# A nanobody interface on an actinomycete DNA-binding protein

The starting design is a nanobody (VHH) set against a DNA-binding protein from Actinomycetes, whose sequence here may represent a single domain. Every structure and every statement about binding below comes from computation, not from experiment.

Target sequence: MSKSLSTGQLSERWERSPRWIAEQAKAGAIPGAWKLGHLWRFLEADIEAHELAQAVGSNIFELSDQAQRRRTA

Starting nanobody: QVQLVESGGGSVQAGGSLRLSCAASGVTLSRYVMGWFRQAPGKQREFVAAITRSLGITYYADSVKGRFTITRDNAKNTMYLQMDSLKPEDTAVYYCNADRYGGLGGFEEYWGQGTQVTVSS

Folding the sequences together gives this model.
């Protein structure tokens, strides 16, 4: 699966501003992000794996801030 | 208002099968990571299975891999858990869950009220 999302598409998906998405991508907080020129792209499979990991982690355990931060690094 | 309603629970002998359903209203399930969780009396709630929003990528707890199958029918706004080769340790209340991640952990999460599954030896 090689489909990617734009900043605008991810902004709509997560109901966050495009600016916020770009800031998180620049900080390395969104897996599967890369730059095409000045534009961010996000692999849909990596976005879905990230969403899954967050949903599973938040619902199985009250994970420590350290464990959650390690997963997003 | 959002409502998730589980059904299909019951009693079965070890080795048997059950199919759970989670029907949703007030939300469109294709916008959520959907999951099944279970809780036996006196134990912590544990993850069973999940399915992603668009691609349908599934993930299972090790204890149920190969025996349980999660699916989603977007036209019926319903999620299912097919449970085969049931064991007494699968006895629990099963909850469906809808979770929409917004970049800082779950922003929007809903739970059903649960359905009892009892597996006797």
């Amino acid at each position: 699966m090689s489909k990617s999302l734009s900043t605008g598409q991810l902004s709509e998906r997560w109901e966050r501003s495009p600016r916020w998405i770009a800031e998180q991508a620049k900080a390395g907080a969104i897996p599967g992000a890369w730059k095409l020129g000045h534009l961010w792209r996000f692999l849909e499979a990596d976005i879905e794996a990230h969403e899954l990991a967050q949903a599973v982690g938040s619902n199985i355990f009250e994970l420590s801030d350290q464990a959650q931060r390690r997963r997003t690094a | 208002q959002v409502q998730l309603v589980e059904s299909g629970g019951g009693s079965v002998q070890a080795g048997g099968s059950l199919r759970l359903s989670c029907a949703a209203s007030g939300v469109t399930l294709s916008r959520y990571v959907m999951g099944w969780f279970r809780q036996a009396p006196g134990k912590q709630r544990e993850f069973v299975a999940a399915i992603t929003r668009s691609l349908g990528i599934t993930y299972y707890a090790d204890s149920v891999k190969g025996r349980f199958t999660i699916t989603r029918d977007n036209a019926k706004n319903t999620m299912y858990l097919q449970m085969d080769s049931l064991k007494p340790e699968d006895t629990a209340v099963y909850y469906c869950n809808a979770d929409r991640y917004g970049g800082l952990g779950g922003f929007e999460e809903y739970w059903g009220q649960g359905t009892q599954v009892t597996v006797s030896s």

Residues are numbered sequentially along each chain, without an antibody numbering scheme.

The nanobody lies along a helical stretch of the target that begins at Glu44. In CDR2, Thr52, Ser54 and the backbone of Leu55 hydrogen-bond to the target's Glu48. Val33 of CDR1 sits further along this helix, and framework Phe47 covers the target's Val56 and Ile60. CDR3 spans the helix and a short target loop formed by Glu15 and Arg16, where the nanobody's Arg100 makes a salt bridge to Glu15.

Each new design is built from the best one so far, called the working design, and compared with it. All replacements are in the nanobody.

## CDR1 and CDR2 along the helix

What happens when L55P and Y59F are made together in CDR2? The design underperforms in silico. Originally, Leu55 rests against the target's Glu44, Ala45 and Glu48, with a backbone hydrogen bond to Glu48, and Tyr59 lies on the target's Leu52. The new design yields no reliable binding pose, so its contacts are unknown. Proline restricts the backbone and lacks an amide hydrogen, while phenylalanine lacks tyrosine's hydroxyl. Either could matter, and the pair cannot be separated.

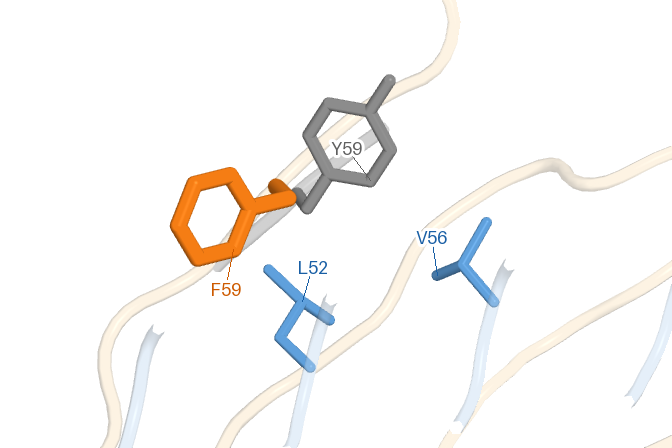
The Y59F site near the target's Leu52 and Val56, with the old side chain in gray, the new one in orange and target residues in blue. These views use one predicted model apiece and draw its polar contacts as dashes; the text follows the consensus of the predictions, so the two can differ.

How does L55F fare alone? Predicted affinity is lower. Leucine's contacts with the target's Glu44, Ala45 and Glu48 give way to a complex that cannot be modelled with confidence. Phenylalanine is also hydrophobic, but its broad, rigid ring may fit this patch of helix less well than leucine's compact branch.

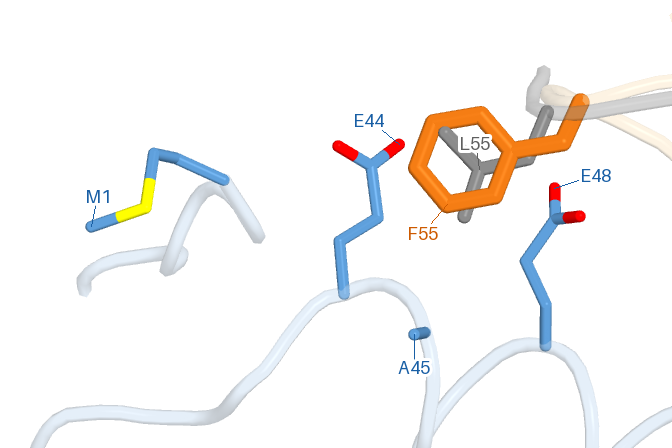
L55F beside the target's Glu44, Ala45 and Glu48, with Met1 also drawn.

What does V33I do in CDR1? It is predicted to diminish binding. Val33 nestles against the target's Glu51, Leu52 and Ala55, whereas the isoleucine design has no dependable placement. Isoleucine is only one methylene larger, which suggests that there is little spare room here.

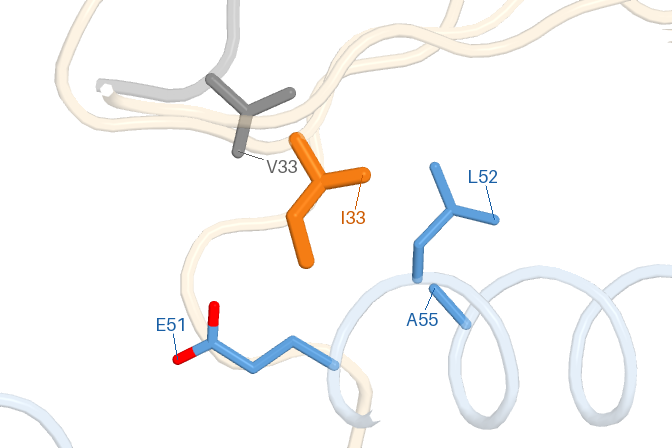
V33I facing the target's Glu51, Leu52 and Ala55.

What follows from pairing T52N in CDR2 with G105L in CDR3? This design underperforms in silico, and the starting sequence remains the working design. Thr52 hydrogen-bonds to the target's Glu48 and leans on both Glu48 and Leu52, while Gly105 only grazes the target's Gln54. With both replaced, the pose is uncertain. Asparagine may put its polar group in an unsuitable spot, or leucine may cost CDR3 flexibility, but neither effect is isolated.

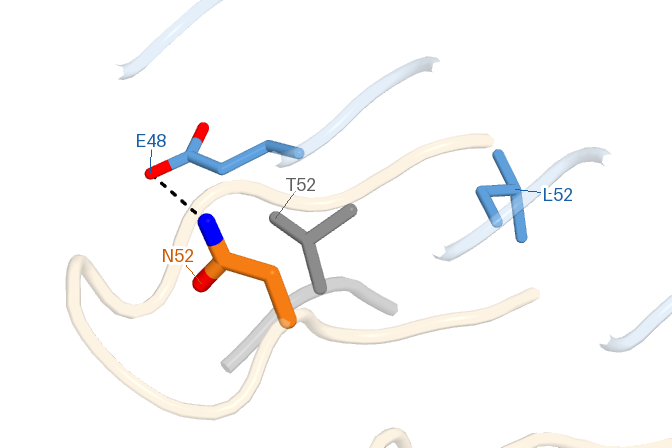
T52N next to the target's Glu48 and Leu52.

## CDR3 at the Glu15–Arg16 loop

What is the effect of combining G102Y and L104G in CDR3? The design outperforms the working design in silico. Gly102 offers a backbone hydrogen bond to the target's Arg16; Tyr102 keeps it and adds side-chain packing against Glu15. Leu104 lies against the target's Arg16 and Trp20, which Gly104 merely brushes.

The pose also shifts. The nanobody's Arg100 gains a hydrogen bond to the backbone of the target's Arg13, Gly103 gains a backbone hydrogen bond to Arg16, and Phe107 meets the target's Ser58. Moving the bulk from position 104 to 102 plausibly lets CDR3 settle closer along the target loop, although the credit belongs to the pair. Both replacements are carried forward.

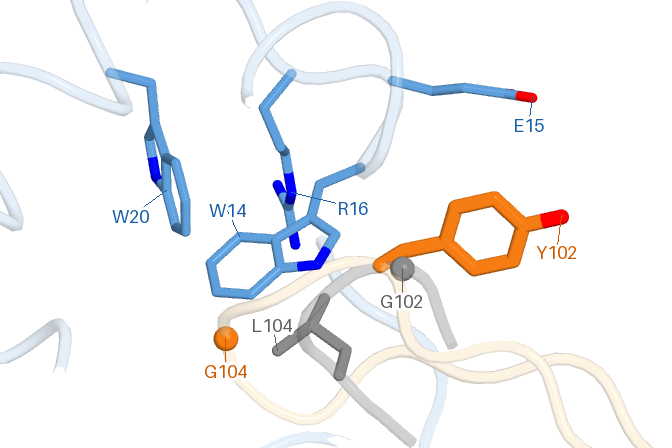
G102Y and L104G beside the target's Trp14, Glu15, Arg16 and Trp20.

## CDR2 near Ala45 and the base of CDR3

How does the new working design respond to L55V in CDR2? Predicted affinity is much lower. Leu55 still supplies its packing on the target's Glu44, Ala45 and Glu48 and its backbone bond to Glu48, but the valine design finds no convincing pose. Valine is shorter and branches next to the backbone. Since the larger phenylalanine also fares poorly, the site probably depends on leucine's particular shape more than on hydrophobicity alone.

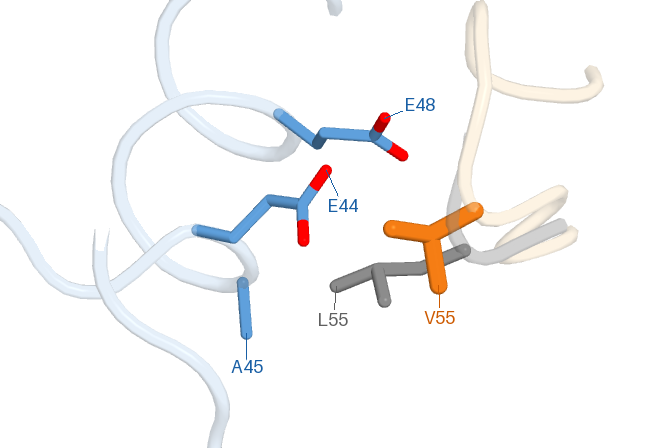
L55V opposite the target's Glu44, Ala45 and Glu48.

What about I57P, further along CDR2? It is predicted to diminish binding sharply. Ile57 makes only glancing contact with the target's Ala45 and Glu48, yet with proline no trustworthy complex emerges. Losing such light contact seems too little to explain the result. More likely, proline distorts the loop that presents the nanobody's residues 52 to 55 to Glu48.

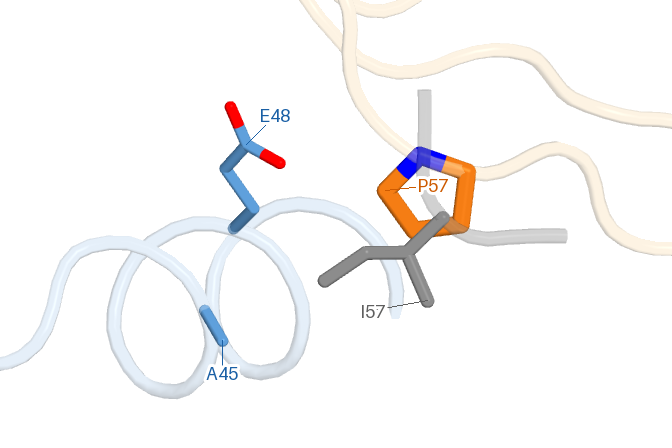
I57P near the target's Ala45 and Glu48.

How do I57K in CDR2 and E108Q in CDR3 perform together? The design underperforms in silico. Where Ile57 skims the target's Ala45 and Glu48, Lys57 skims only Ala45 and forms no salt bridge, despite the nearby glutamates. Neither Glu108 nor Gln108 holds a lasting contact with the target. Hydrogen bonds even appear from the nanobody's Ser54 to the target's Glu44 and from Asp99 to the target's Asn59. The contacts thus leave the decline unexplained, and neither replacement can be singled out.

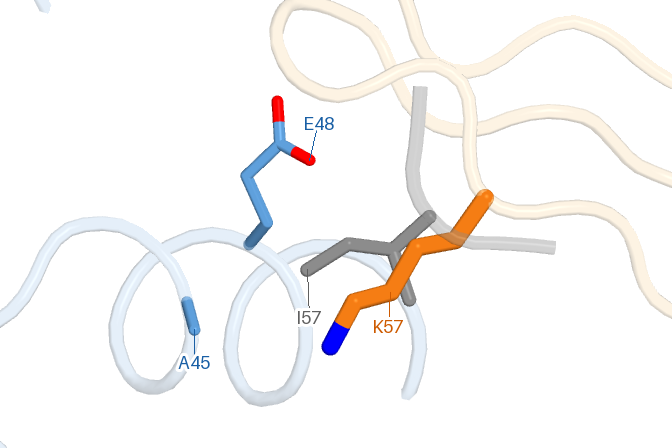
I57K near the target's Ala45 and Glu48.

What does E108T do by itself in CDR3? Predicted affinity is essentially unchanged, and the replacement is not kept. Like glutamate, threonine makes no persistent contact with the target, although framework Trp111 gains packing on the target's Leu63. The negative charge at position 108 appears dispensable. That hints at lysine as the difficulty in the preceding design, though glutamine is never tested alone.

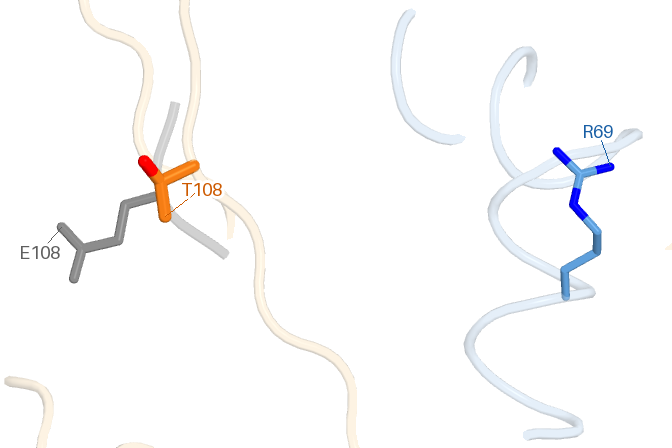
E108T, with the target's Arg69 drawn.

## CDR3 between Trp14 and His50

What is the result of Y101F in CDR3? Predicted affinity is lower. Tyr101 packs among the target's Trp14, His50, Glu51 and Gln54 and hydrogen-bonds to His50. Phe101 keeps the same neighbours but loses that bond. The pose shifts, and the nanobody's Asn97 and Trp111 lose their contacts with the target's Asn59, as Phe107 does with Ser58. The hydroxyl may help position the ring, and with it the rest of CDR3.

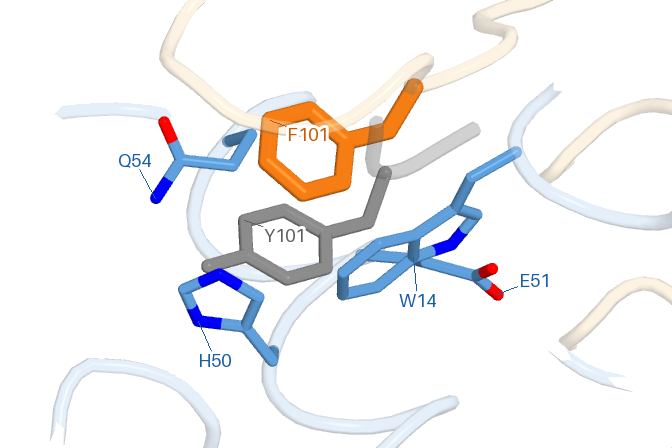
Y101F among the target's Trp14, His50, Glu51 and Gln54.

And what of Y101G at the same position? It underperforms in silico, so Tyr101 stays. In place of tyrosine's packing and hydrogen bond, glycine makes only faint contact with the target's His50, Glu51, Gln54 and Ala55. The pose moves again: the nanobody's Tyr102 loses its hold on Glu15 and Arg16, and Asn97 its bond to Asn59. Together, the two designs suggest that this site favors a ring with a polar tip.

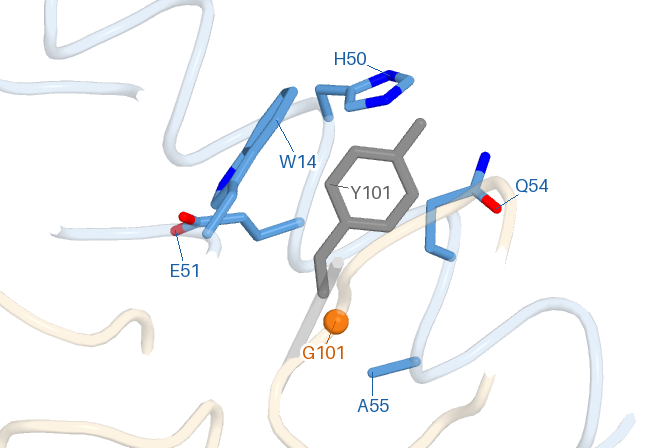
Y101G with the target's Trp14, His50, Glu51, Gln54 and Ala55.

## Around Glu48 and Trp20

What happens with T52S in CDR2? It is predicted to boost binding greatly and becomes the working design. Ser52 hydrogen-bonds to and packs against the target's Glu48, just as Thr52 does, so the visible differences lie elsewhere. The nanobody's Ile57 now packs on the target's Glu48 and Ala49, and Phe47 gains contact with Ile60, while Tyr59 leaves Leu52. Removing threonine's methyl group while keeping its hydroxyl may let CDR2 sit more snugly on the helix. That reading also fits the poor showing of the design with the larger asparagine, though it carries a second replacement.

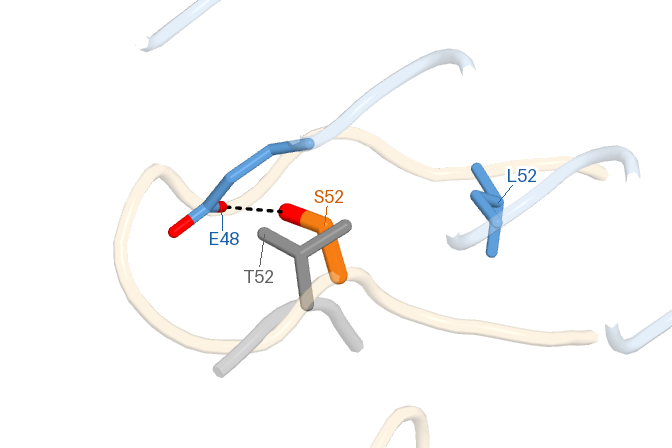
T52S beside the target's Glu48 and Leu52.

How does G103E fare in CDR3? Its predicted affinity is far lower. Glu103 keeps glycine's backbone hydrogen bond to the target's Arg16, adds packing on Trp14 and Trp20, and hydrogen-bonds to His50. However, the nanobody's Tyr101 loses its packing on His50 and Glu51, and Asn97 loses its bond to Asn59. The new side chain seems to compete with Tyr101 for space, and burying a charge beside tryptophans may add to the cost. New contacts at one position can come at a neighbour's expense.

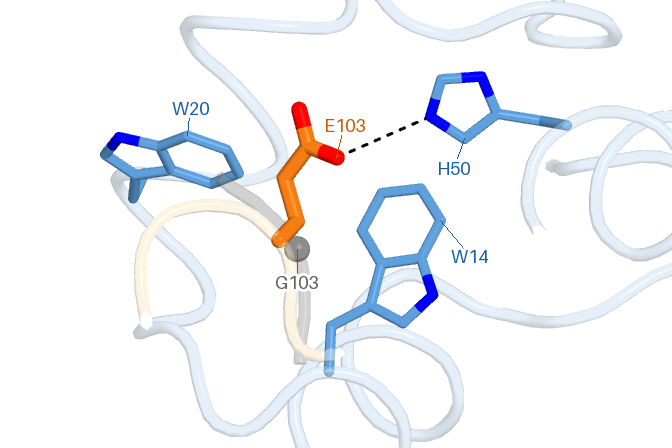
G103E among the target's Trp14, Trp20 and His50.

## The helix from Ala45 to Asn59

What does I57L do in CDR2? The design performs about equally in silico, and isoleucine is retained. In the working design, Ile57 lies against the target's Ala45, Glu48, Ala49 and Leu52, while Leu57 reaches only Glu48 and Ala49. A close approach of like charges, between the nanobody's Glu109 and the target's Glu62, also disappears. Either branched hydrophobic residue seems adequate here.

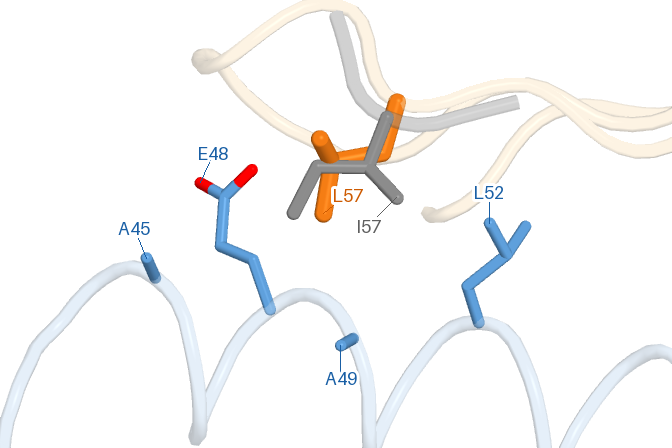
I57L facing the target's Ala45, Glu48, Ala49 and Leu52.

What comes of Y59W, also in CDR2? Predicted affinity stays about level, so Tyr59 remains. Tyrosine rests on the target's Val56, and tryptophan extends that contact to Leu52 and Ala53. This nonpolar face of the helix evidently has room for a larger ring, but the contacts do not show why the extra coverage brings no predicted gain.

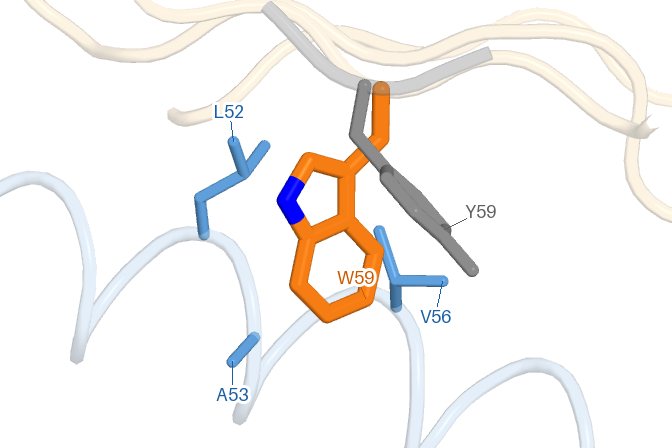
Y59W over the target's Leu52, Ala53 and Val56.

What is the effect of D99H in CDR3? The design outperforms the working design in silico, and the replacement is kept. Asp99 packs on the target's Ala55 and hydrogen-bonds to Asn59. His99 gives up that bond and packs on both Gln54 and Ala55. The nanobody's Glu109 now hydrogen-bonds to Asn59, while Asn97 no longer does, and Ile57 loses contact with the target's Ala49 and Leu52. A mostly neutral ring may suit this uncharged patch better than a carboxylate, which is costly to strip of water.

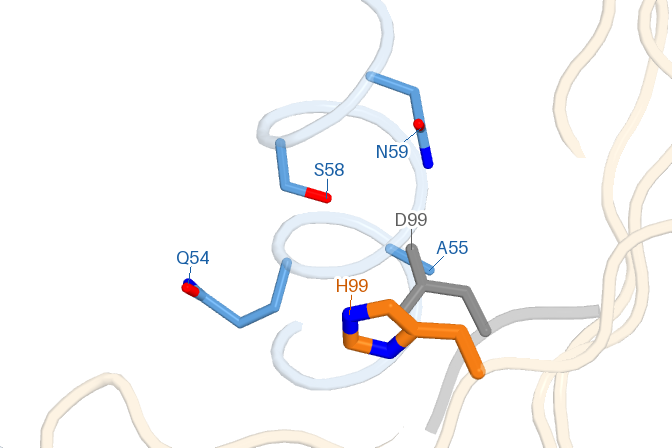
D99H near the target's Gln54, Ala55, Ser58 and Asn59.

## What the target wants from a binder

The best design overall carries T52S, D99H, G102Y and L104G. Its interface is modelled with confidence, and its predicted affinity is far higher than that of the starting nanobody.

Final nanobody: QVQLVESGGGSVQAGGSLRLSCAASGVTLSRYVMGWFRQAPGKQREFVAAISRSLGITYYADSVKGRFTITRDNAKNTMYLQMDSLKPEDTAVYYCNAHRYYGGGGFEEYWGQGTQVTVSS

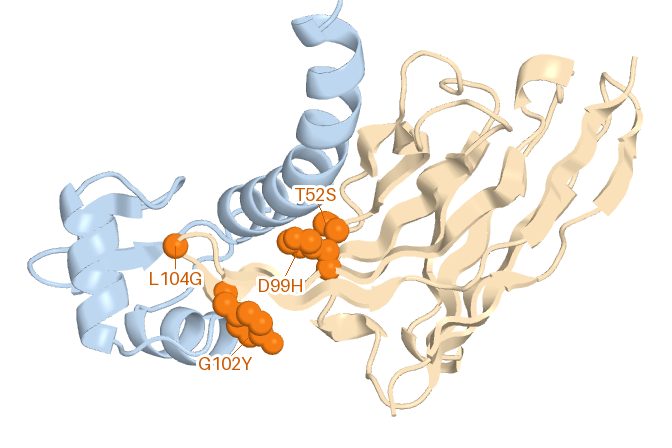
The final complex, with the target in pale blue, the nanobody in pale orange and the side chains that differ from the start as orange spheres.

Along the helix, the predictions favor a close fit around the target's Glu48: a small hydroxyl-bearing serine at nanobody position 52, hydrogen bonds from Ser54, and leucine at 55. They favor valine at 33, and isoleucine or leucine at 57. Aromatic residues cover the target's Val56, with Phe47 alongside either tyrosine or tryptophan at 59.

In CDR3, they favor histidine at 99 and tyrosine at 101, although the latter's hydrogen bond to the target's His50 is not seen in the final model. Arg100 pairs with the target's Glu15, and the backbones of Tyr102 and Gly103 engage Arg16, with Gly104 supported only together with Tyr102. The nanobody's Phe37, Glu109 and Trp111 gather around the target's Asn59.

The predictions argue against proline in this part of CDR2, a larger residue at 33, phenylalanine or valine at 55, trimming Tyr101, and glutamate at 103. Overall, they favor side chains that let both loops lie close to the target without crowding their neighbours.